Substitutions in a minibinder against a PqqA binding protein

The target is a PqqA binding protein from Gammaproteobacteria, and the sequence used here may represent a single domain of it.

Target sequence: MNTESIPALSPLFRFQWEEAQQCHVVLYPEGMVKLSPSAGEIMKQVNGEANVATIIQTLSELFDGADVGDDVMAFIKEAEGNGWIQLK

The site centers on two target loops, Ser10 to Phe13 and Pro29 to Glu30. Beside them lie the strand residues Arg14, Leu27, Tyr28 and Gln86, and a helix that ends at Asn82 and leads into Gly83. The binder is a helical protein of 89 residues.

Starting sequence: SMSFFDAVDLLQPALFNGDPKAVELIKIVIEKFKIAYGEEEGGEEVLAEVLELQRLIENGDPDAPELFAELAEKLWDLHEAKKERERRQ

A model of the two together, with the target as the first chain:
């Protein structure tokens, strides 16, 4: 995976805020996975249009210039491995 | 034992990566679909689309991922409808 890849949510999975759990979740028909706050913020940027470099820049700006590159790339790799997202 | 959605979960990455295993996985998905949803309202119409997906996969048609994405929404709807029907029984 390189930072020019464009992540998109896989069709079988849904991403949403779960009020009862007070966290973001990834849903599939037979289950739910709770996301950490940082994973949730990264997934909010996954829209099938922004590449990984853009997601990193957006999150860095949102968090006052924080160096988030390694965290974003690690999460994207994990999410792809779990099948939650596809890379274009 | 593997559920219908377990089989779909295996199919999804194979389909999007162009993995030739998708040809065998769609057969498993079809068999499990018939068991899980063959008697559900709307199941026959969705099965026809699953069979069309099989045809696209076997022909290497680049439209297969798009059809799968459309089907995923219908599969969610069938799953929710079946759960609601079973809850009321």
């Amino acid at each position: 995976m390189n930072t020019e890849s464009i992540p998109a949510l896989s069709p079988l999975f849904r991403f949403q805020w779960e009020e009862a759990q007070q966290c973001h979740v990834v849903l599939y028909p037979e289950g739910m996975v709770k996301l950490s706050p940082s994973a949730g913020e990264i997934m909010k940027q996954v829209n099938g249009e922004a590449n990984v470099a853009t997601i990193i820049q957006t999150l860095s700006e949102l968090f006052d210039g924080a160096d988030v590159g390694d965290d974003v790339m690690a999460f994207i790799k994990e999410a792809e491995g779990n099948g939650w997202i596809q890379l274009k | 034992s593997m559920s219908f959605f377990d089989a779909v979960d295996l199919l999804q990455p194979a389909l999007f990566n162009g993995d030739p295993k998708a040809v065998e996985l769609i057969k498993i998905v079809i068999e499990k679909f018939k068991i899980a949803y063959g008697e559900e309202e709307g199941g026959e119409e969705v099965l026809a689309e699953v069979l069309e997906l099989q045809r696209l996969i076997e022909n290497g048609d680049p439209d297969a991922p798009e059809l799968f994405a459309e089907l995923a929404e219908k599969l969610w709807d069938l799953h929710e409808a079946k759960k609601e029907r079973e809850r009321r029984q």

The binder meets the site mainly through helix 1, which presents Phe5, Val8, Gln12 and Phe16, and helix 4, which presents Phe68, Ala69, Ala72, Glu73, Trp76 and His79. All structures and effects on binding described here are computed, not measured. Each variant is built on the best design so far, the incumbent, and compared with it.

1. The modeled complex suggests that W76V greatly loosens binding relative to the starting design. The binder's Trp76 lies against target Arg14, Leu27, Tyr28 and Pro29 and hydrogen-bonds to the backbone of Leu12. With valine, the binder cannot be placed reliably, probably because a short branched side chain replaces neither the broad ring nor its NH donor.

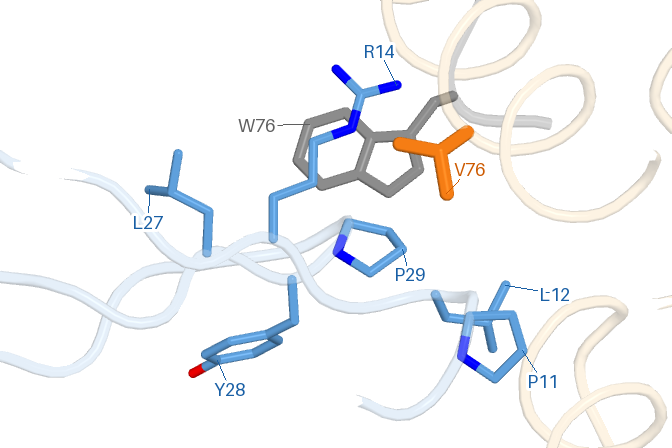
W76V near target Leu12, Arg14, Tyr28 and Pro29, with the old side chain gray, the new one orange and target residues blue. In every panel, a dashed line is a polar contact in that particular model; the text follows the consensus of the predictions, so the two can differ.

2. If we introduce F5W/P13M, we see much tighter predicted binding, and this variant becomes the incumbent. In helix 1, Trp5 covers target Leu12, Pro29 and Glu30 as phenylalanine does, while Met13 reaches target Gly83, where proline has no lasting contact. Binder Asp9 now meets target Phe13, and binder Asp6 no longer sits near the like charge of target Glu30. Removing proline may also steady the helix, but the credit cannot be divided.

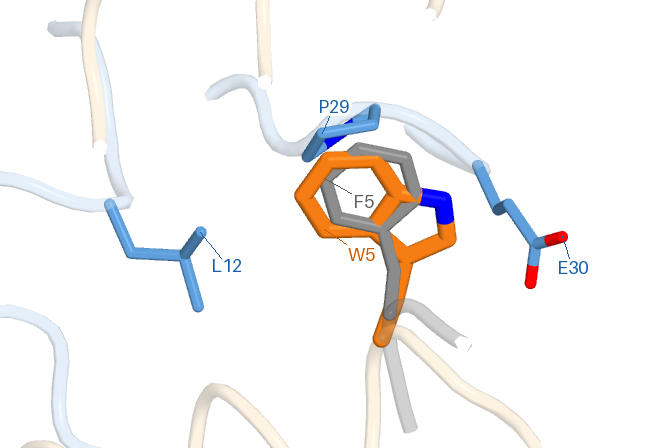
F5W beside target Leu12, Pro29 and Glu30.

3. So, Q12H/W76F/H79V versus the incumbent: the variant is predicted to bind far more weakly. The original residues all hydrogen-bond to target backbone: Gln12 to Leu12 and Gly83, Trp76 to Leu12, and His79 to Pro29. No dependable complex emerges, so we cannot tell which loss matters most.

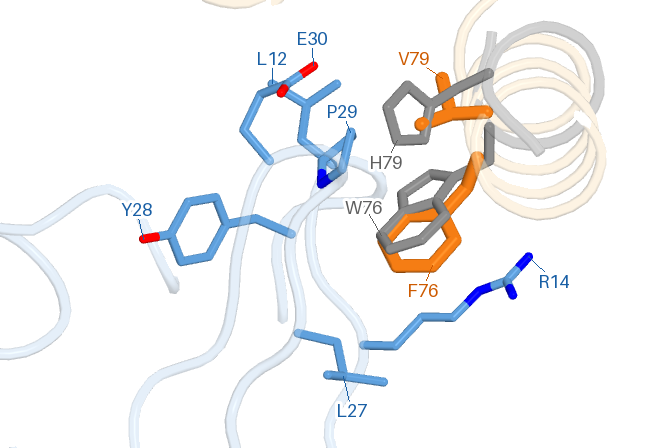
W76F/H79V near target Leu12, Arg14, Pro29 and Glu30.

4. The prediction for E73R/W76Y: strongly affinity-reducing. Binder Glu73 forms a salt bridge with target Arg14, so arginine would put like charges together, while tyrosine shrinks the ring at position 76. Either could hurt, but the variant's placement is too uncertain to show its contacts.

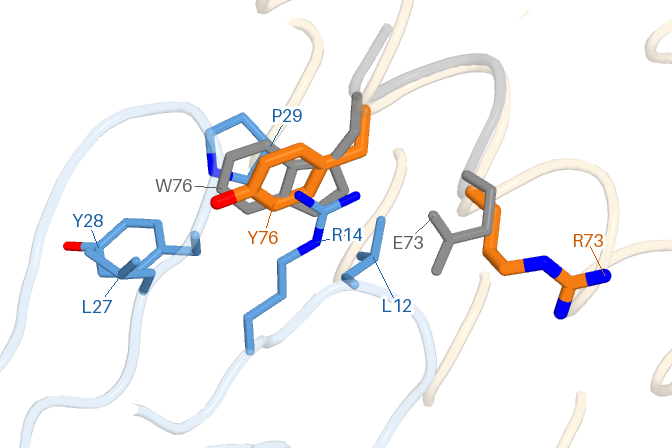
E73R/W76Y with target Arg14, Leu27 and Tyr28.

5. The modeled complex suggests that W5M/L51E/A69S tightens binding, and all three substitutions carry forward. The binder's flexible Met5 keeps the contacts of tryptophan and adds target Tyr28, and binder Leu75 now touches target Pro29. Ser69 rests on target Pro11 as alanine does, and position 51, in helix 3, has no persistent target contact either way. A better fit at position 5 is plausible but not isolated.

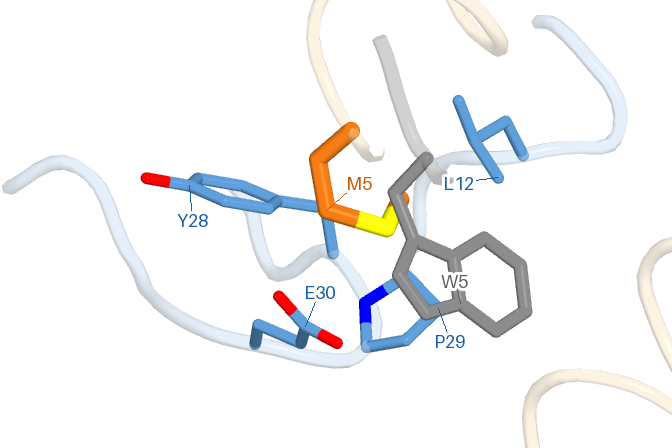
W5M among target Leu12, Tyr28, Pro29 and Glu30.

6. If we introduce A72L/W76Y, we expect much looser binding. Binder Ala72 sits against target Pro11, where leucine may be too bulky, and tyrosine probably cannot reproduce the bond from Trp76 to the target's Leu12 backbone. Both are inferences, since the model finds no convincing arrangement.

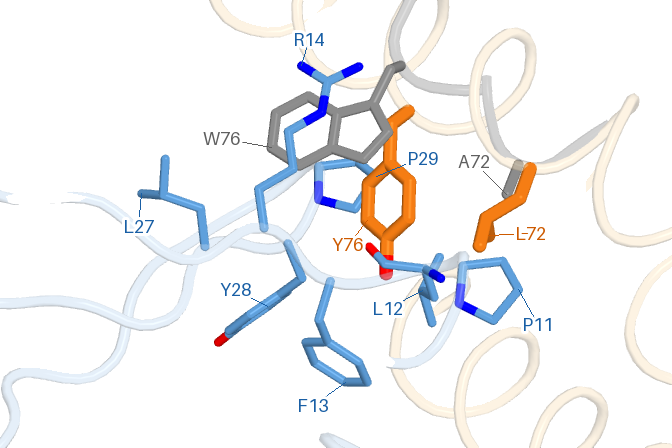
A72L/W76Y laid onto the earlier design's pose, near target Pro11, Leu12, Arg14 and Pro29.

7. So, D9L versus the incumbent: the variant binds more weakly in the model. In helix 1, Leu9 keeps the aspartate's contact with target Phe13 and adds Leu12, but binder Met5 loses target Tyr28. Added hydrophobic contact at one position may come at a neighbor's expense.

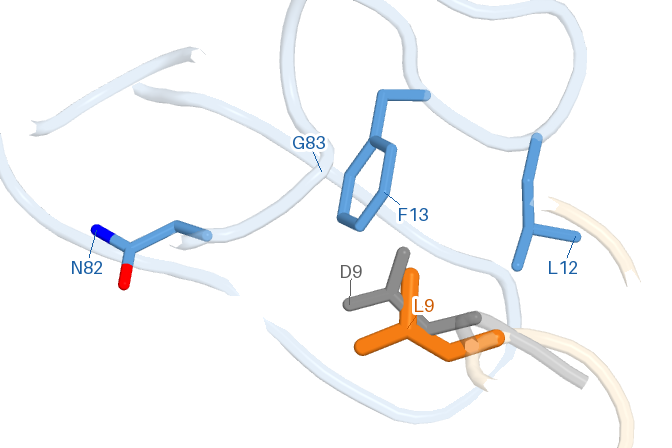
D9L beside target Leu12, Phe13 and Asn82.

8. The prediction for M5F/D9L: affinity-enhancing, which makes this the incumbent. Leu9 again touches target Leu12 and Phe13. Phe5 covers target Leu12, Tyr28, Pro29 and Glu30 and adds a backbone hydrogen bond with Tyr28. Around target Glu30, binder Ser3 gains a hydrogen bond, Asp6 brings its like charge back and His79 loses contact; binder Leu75 also leaves target Pro29. Only M5F separates this variant from the previous one, so phenylalanine earns the credit in this background, perhaps because its rigid ring fills the site better.

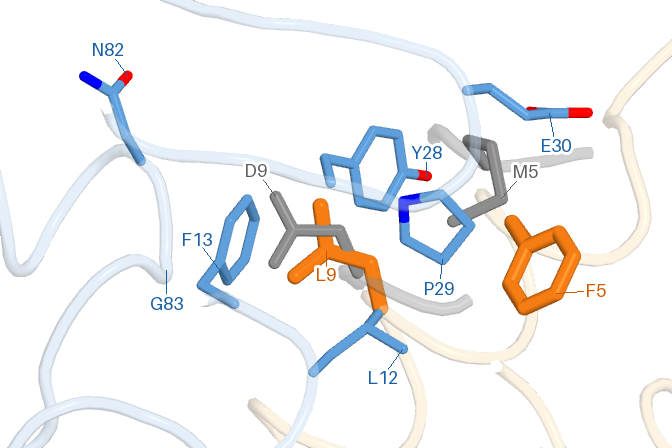
M5F/D9L with target Leu12, Phe13, Tyr28 and Glu30.

9. The modeled complex suggests that Q12K/M13T sharply loosens binding. Binder Gln12 hydrogen-bonds to target Ser10 and the backbone of Leu12 and Gly83, whereas lysine only leans on Leu12. Thr13 loses methionine's contact with target Gly83. Binder Phe16, Phe68 and Ser69 all leave target Pro11, which suggests a wider shift of the interface.

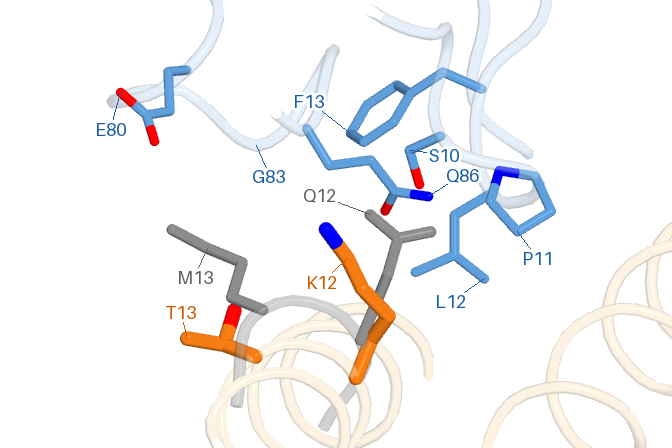
Q12K/M13T near target Ser10, Pro11, Leu12 and Gly83.

10. If we introduce L9H/F16L, we see much looser modeled binding. His9 retains target Leu12 and Phe13 and adds a hydrogen bond to the Asn82 backbone, while Leu16 keeps target Gln86 but gives up Pro11. The cost may lie in that loss, in an awkward fit of histidine, or in both.

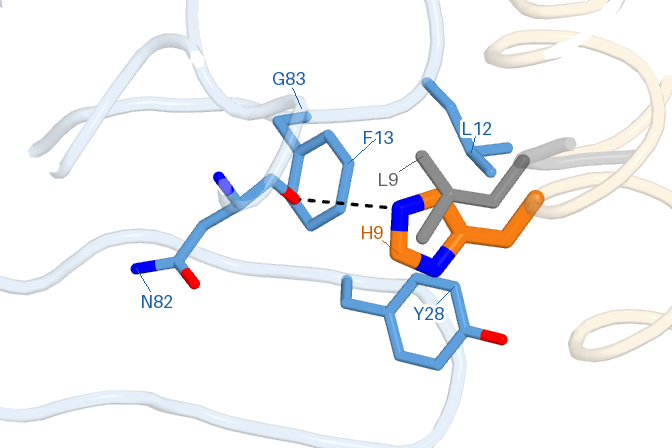
L9H beside target Leu12, Phe13 and Asn82.

11. So, S69A versus the incumbent: the two are predicted to bind about equally, and Ser69 stays. Both side chains touch target Pro11 from helix 4, so the hydroxyl seems to add little.

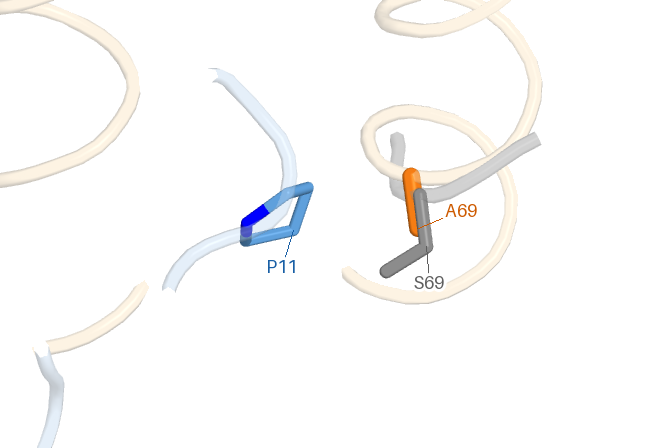
S69A next to target Pro11.

12. The prediction for F16I: affinity-reducing. Binder Phe16 spans target Pro11 and Gln86, while isoleucine, like leucine before it, reaches only Gln86. The longer aromatic side chain appears better suited to bridging loop and strand.

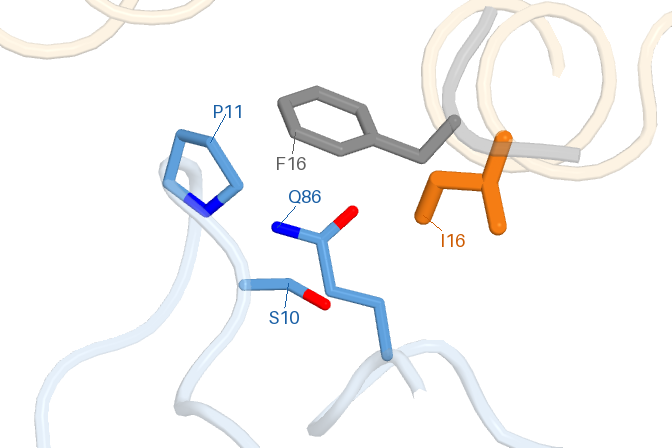
F16I with target Ser10, Pro11 and Gln86.

13. The modeled complex suggests that F5V greatly loosens binding. Valine keeps only target Glu30, abandoning Leu12, Tyr28 and Pro29. Binder Ser3 also loses its hydrogen bond to target Glu30, and relief from the nearby charge of binder Asp6 does not compensate. Valine is probably too short for a patch that phenylalanine, methionine and tryptophan all reach.

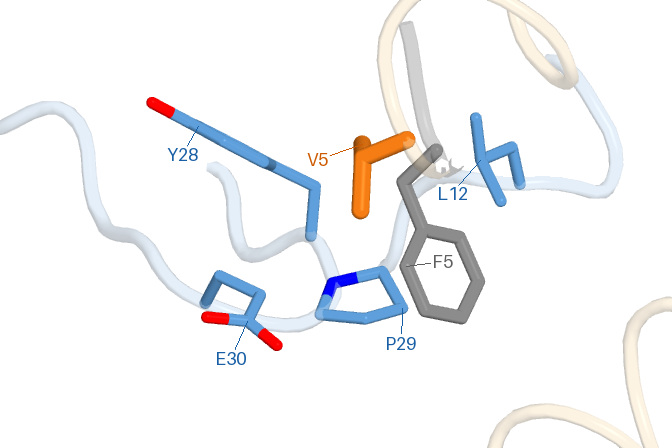
F5V near target Leu12, Tyr28, Pro29 and Glu30.

14. If we introduce F68V, we expect far looser binding. Binder Phe68 rests against target Pro11, but valine finds no stable partner. Binder Phe16 also slips off that proline, and Gln12 loses its bond to target Gly83. New contacts, from Phe16 to target Leu87 and from Ala72 to target Leu12, suggest that the binder settles differently without the ring.

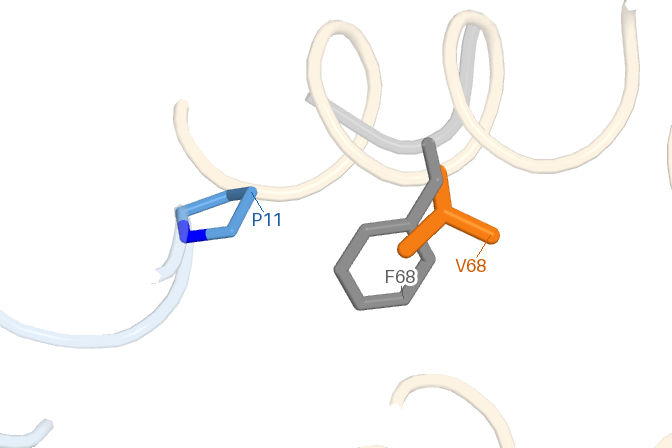
F68V beside target Pro11.

15. So, Q12M versus the incumbent: computed binding is about the same, and Gln12 stays. Methionine gives up glutamine's hydrogen bonds and instead lies along target Ser10, Leu12 and Phe13. Nonpolar contact can apparently stand in for the polar network here.

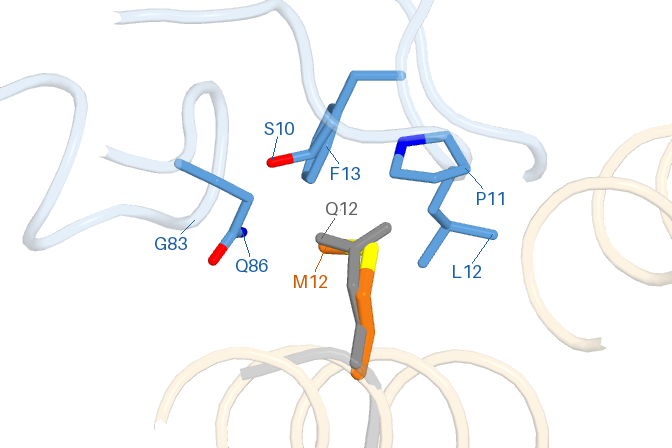
Q12M among target Ser10, Leu12, Phe13 and Gly83.

16. The prediction for S69Y/H79V: strongly affinity-reducing. Tyr69 keeps target Pro11 and gains a hydrogen bond to Gln86, while Val79 still touches target Pro29 but cannot bond to its backbone. Helix 1 contacts also rearrange, with Gln12 losing its bond to target Leu12 and Met13 leaving target Gly83. Crowding by tyrosine and the missing histidine bond are both possible causes.

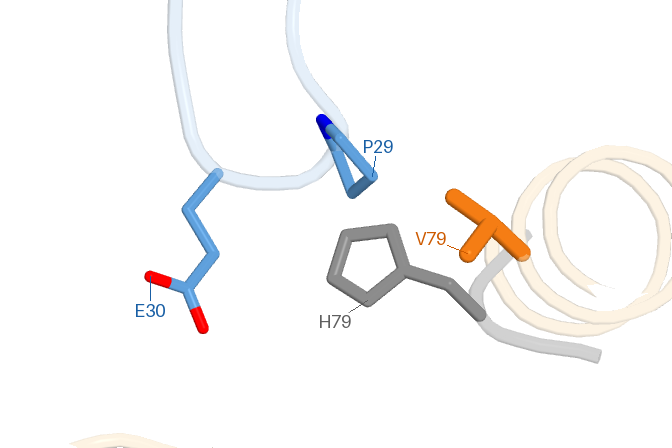
H79V next to target Pro29 and Glu30.

17. The modeled complex suggests that W76F loosens binding by a wide margin. Phenylalanine preserves the contacts with target Arg14, Leu27, Tyr28 and Pro29 but has no donor for the Leu12 backbone. This single substitution points to the importance of the indole NH, although ring size may contribute too.

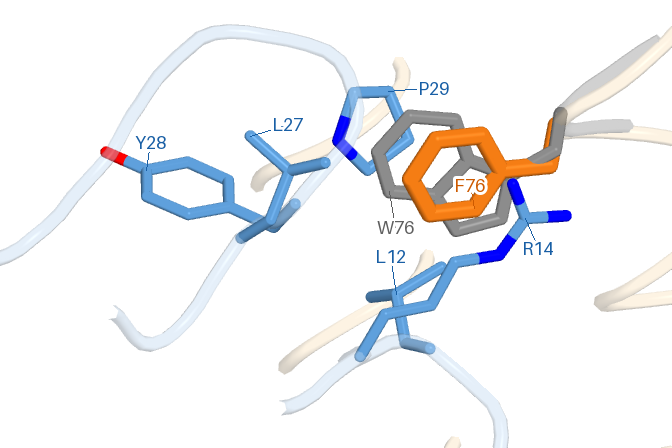
W76F with target Leu12, Arg14, Leu27, Tyr28 and Pro29.

18. If we introduce S69I/W76I, we see much looser predicted binding. Ile69 still meets target Pro11, though binder Phe16 no longer does. Ile76 touches only target Leu12, losing the hydrogen bond and the surface formed by Arg14, Leu27, Tyr28 and Pro29. The single substitutions at position 76 make W76I the likelier cause, without clearing S69I.

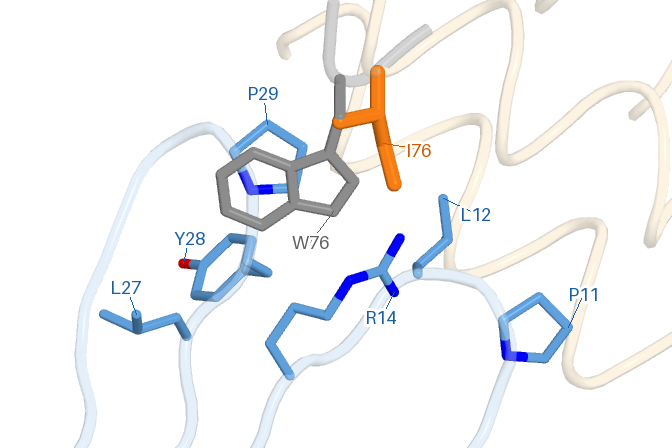
W76I near target Leu12, Arg14, Tyr28 and Pro29.

19. So, L9N versus the incumbent: the variant is predicted to bind more tightly and takes its place. Asn9 keeps target Leu12 and Phe13 and hydrogen-bonds to the Asn82 backbone, and binder Asp6 is no longer close to target Glu30. An amide offers a donor that leucine and aspartate lack, which may explain the gain. Histidine makes the same bond in variant 10, but its effect there cannot be separated from that of F16L.

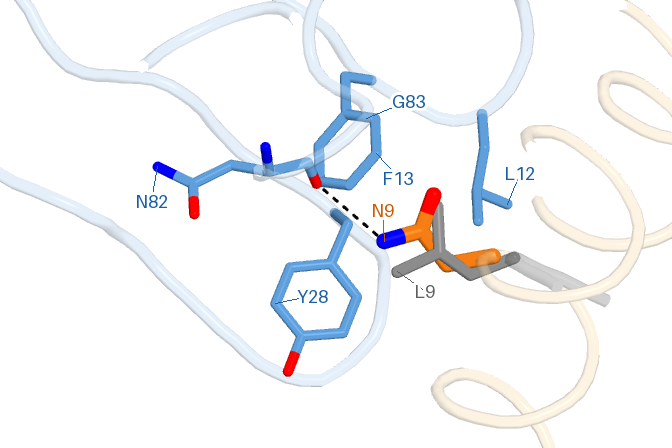
L9N beside target Leu12, Phe13 and Asn82.

Variant 19 is the best design overall, with far better predicted binding than the start. It carries D9N/P13M/L51E/A69S, position 5 having returned to phenylalanine.

Final sequence: SMSFFDAVNLLQMALFNGDPKAVELIKIVIEKFKIAYGEEEGGEEVLAEVEELQRLIENGDPDAPELFSELAEKLWDLHEAKKERERRQ

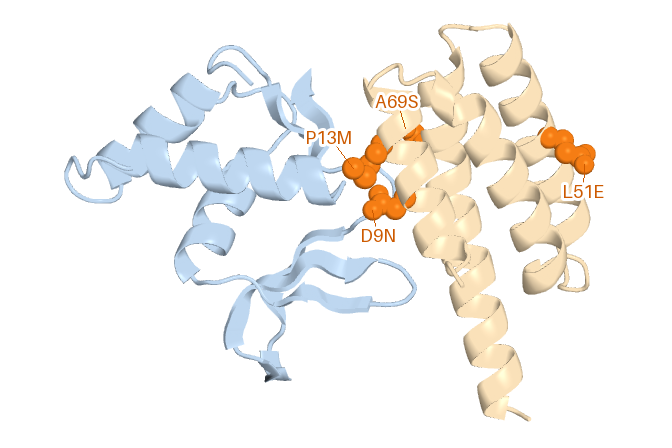
The final complex, with the target pale blue, the binder pale orange and side chains that differ from the start as orange spheres.

On the binder's helix 4, the predictions favor tryptophan at position 76, where it covers target Arg14, Leu27, Tyr28 and Pro29 and bonds to the Leu12 backbone. They also favor Phe68 against target Pro11, with serine or alanine equally suitable at position 69. The small Ala72, the salt-bridging Glu73 and the hydrogen-bonding His79 are sensible to retain, although none is varied alone.

On helix 1, they favor phenylalanine at position 5 for the patch around target Leu12 and Pro29, phenylalanine at 16 to span target Pro11 and Gln86, and asparagine at 9 as a donor to the target's Asn82 backbone. Position 12 accepts glutamine or methionine, and Met13 against target Gly83 is supported only in combination. Above all, they argue against replacing Trp76, even with another aromatic residue, and against trading the interface phenylalanines for smaller branched side chains.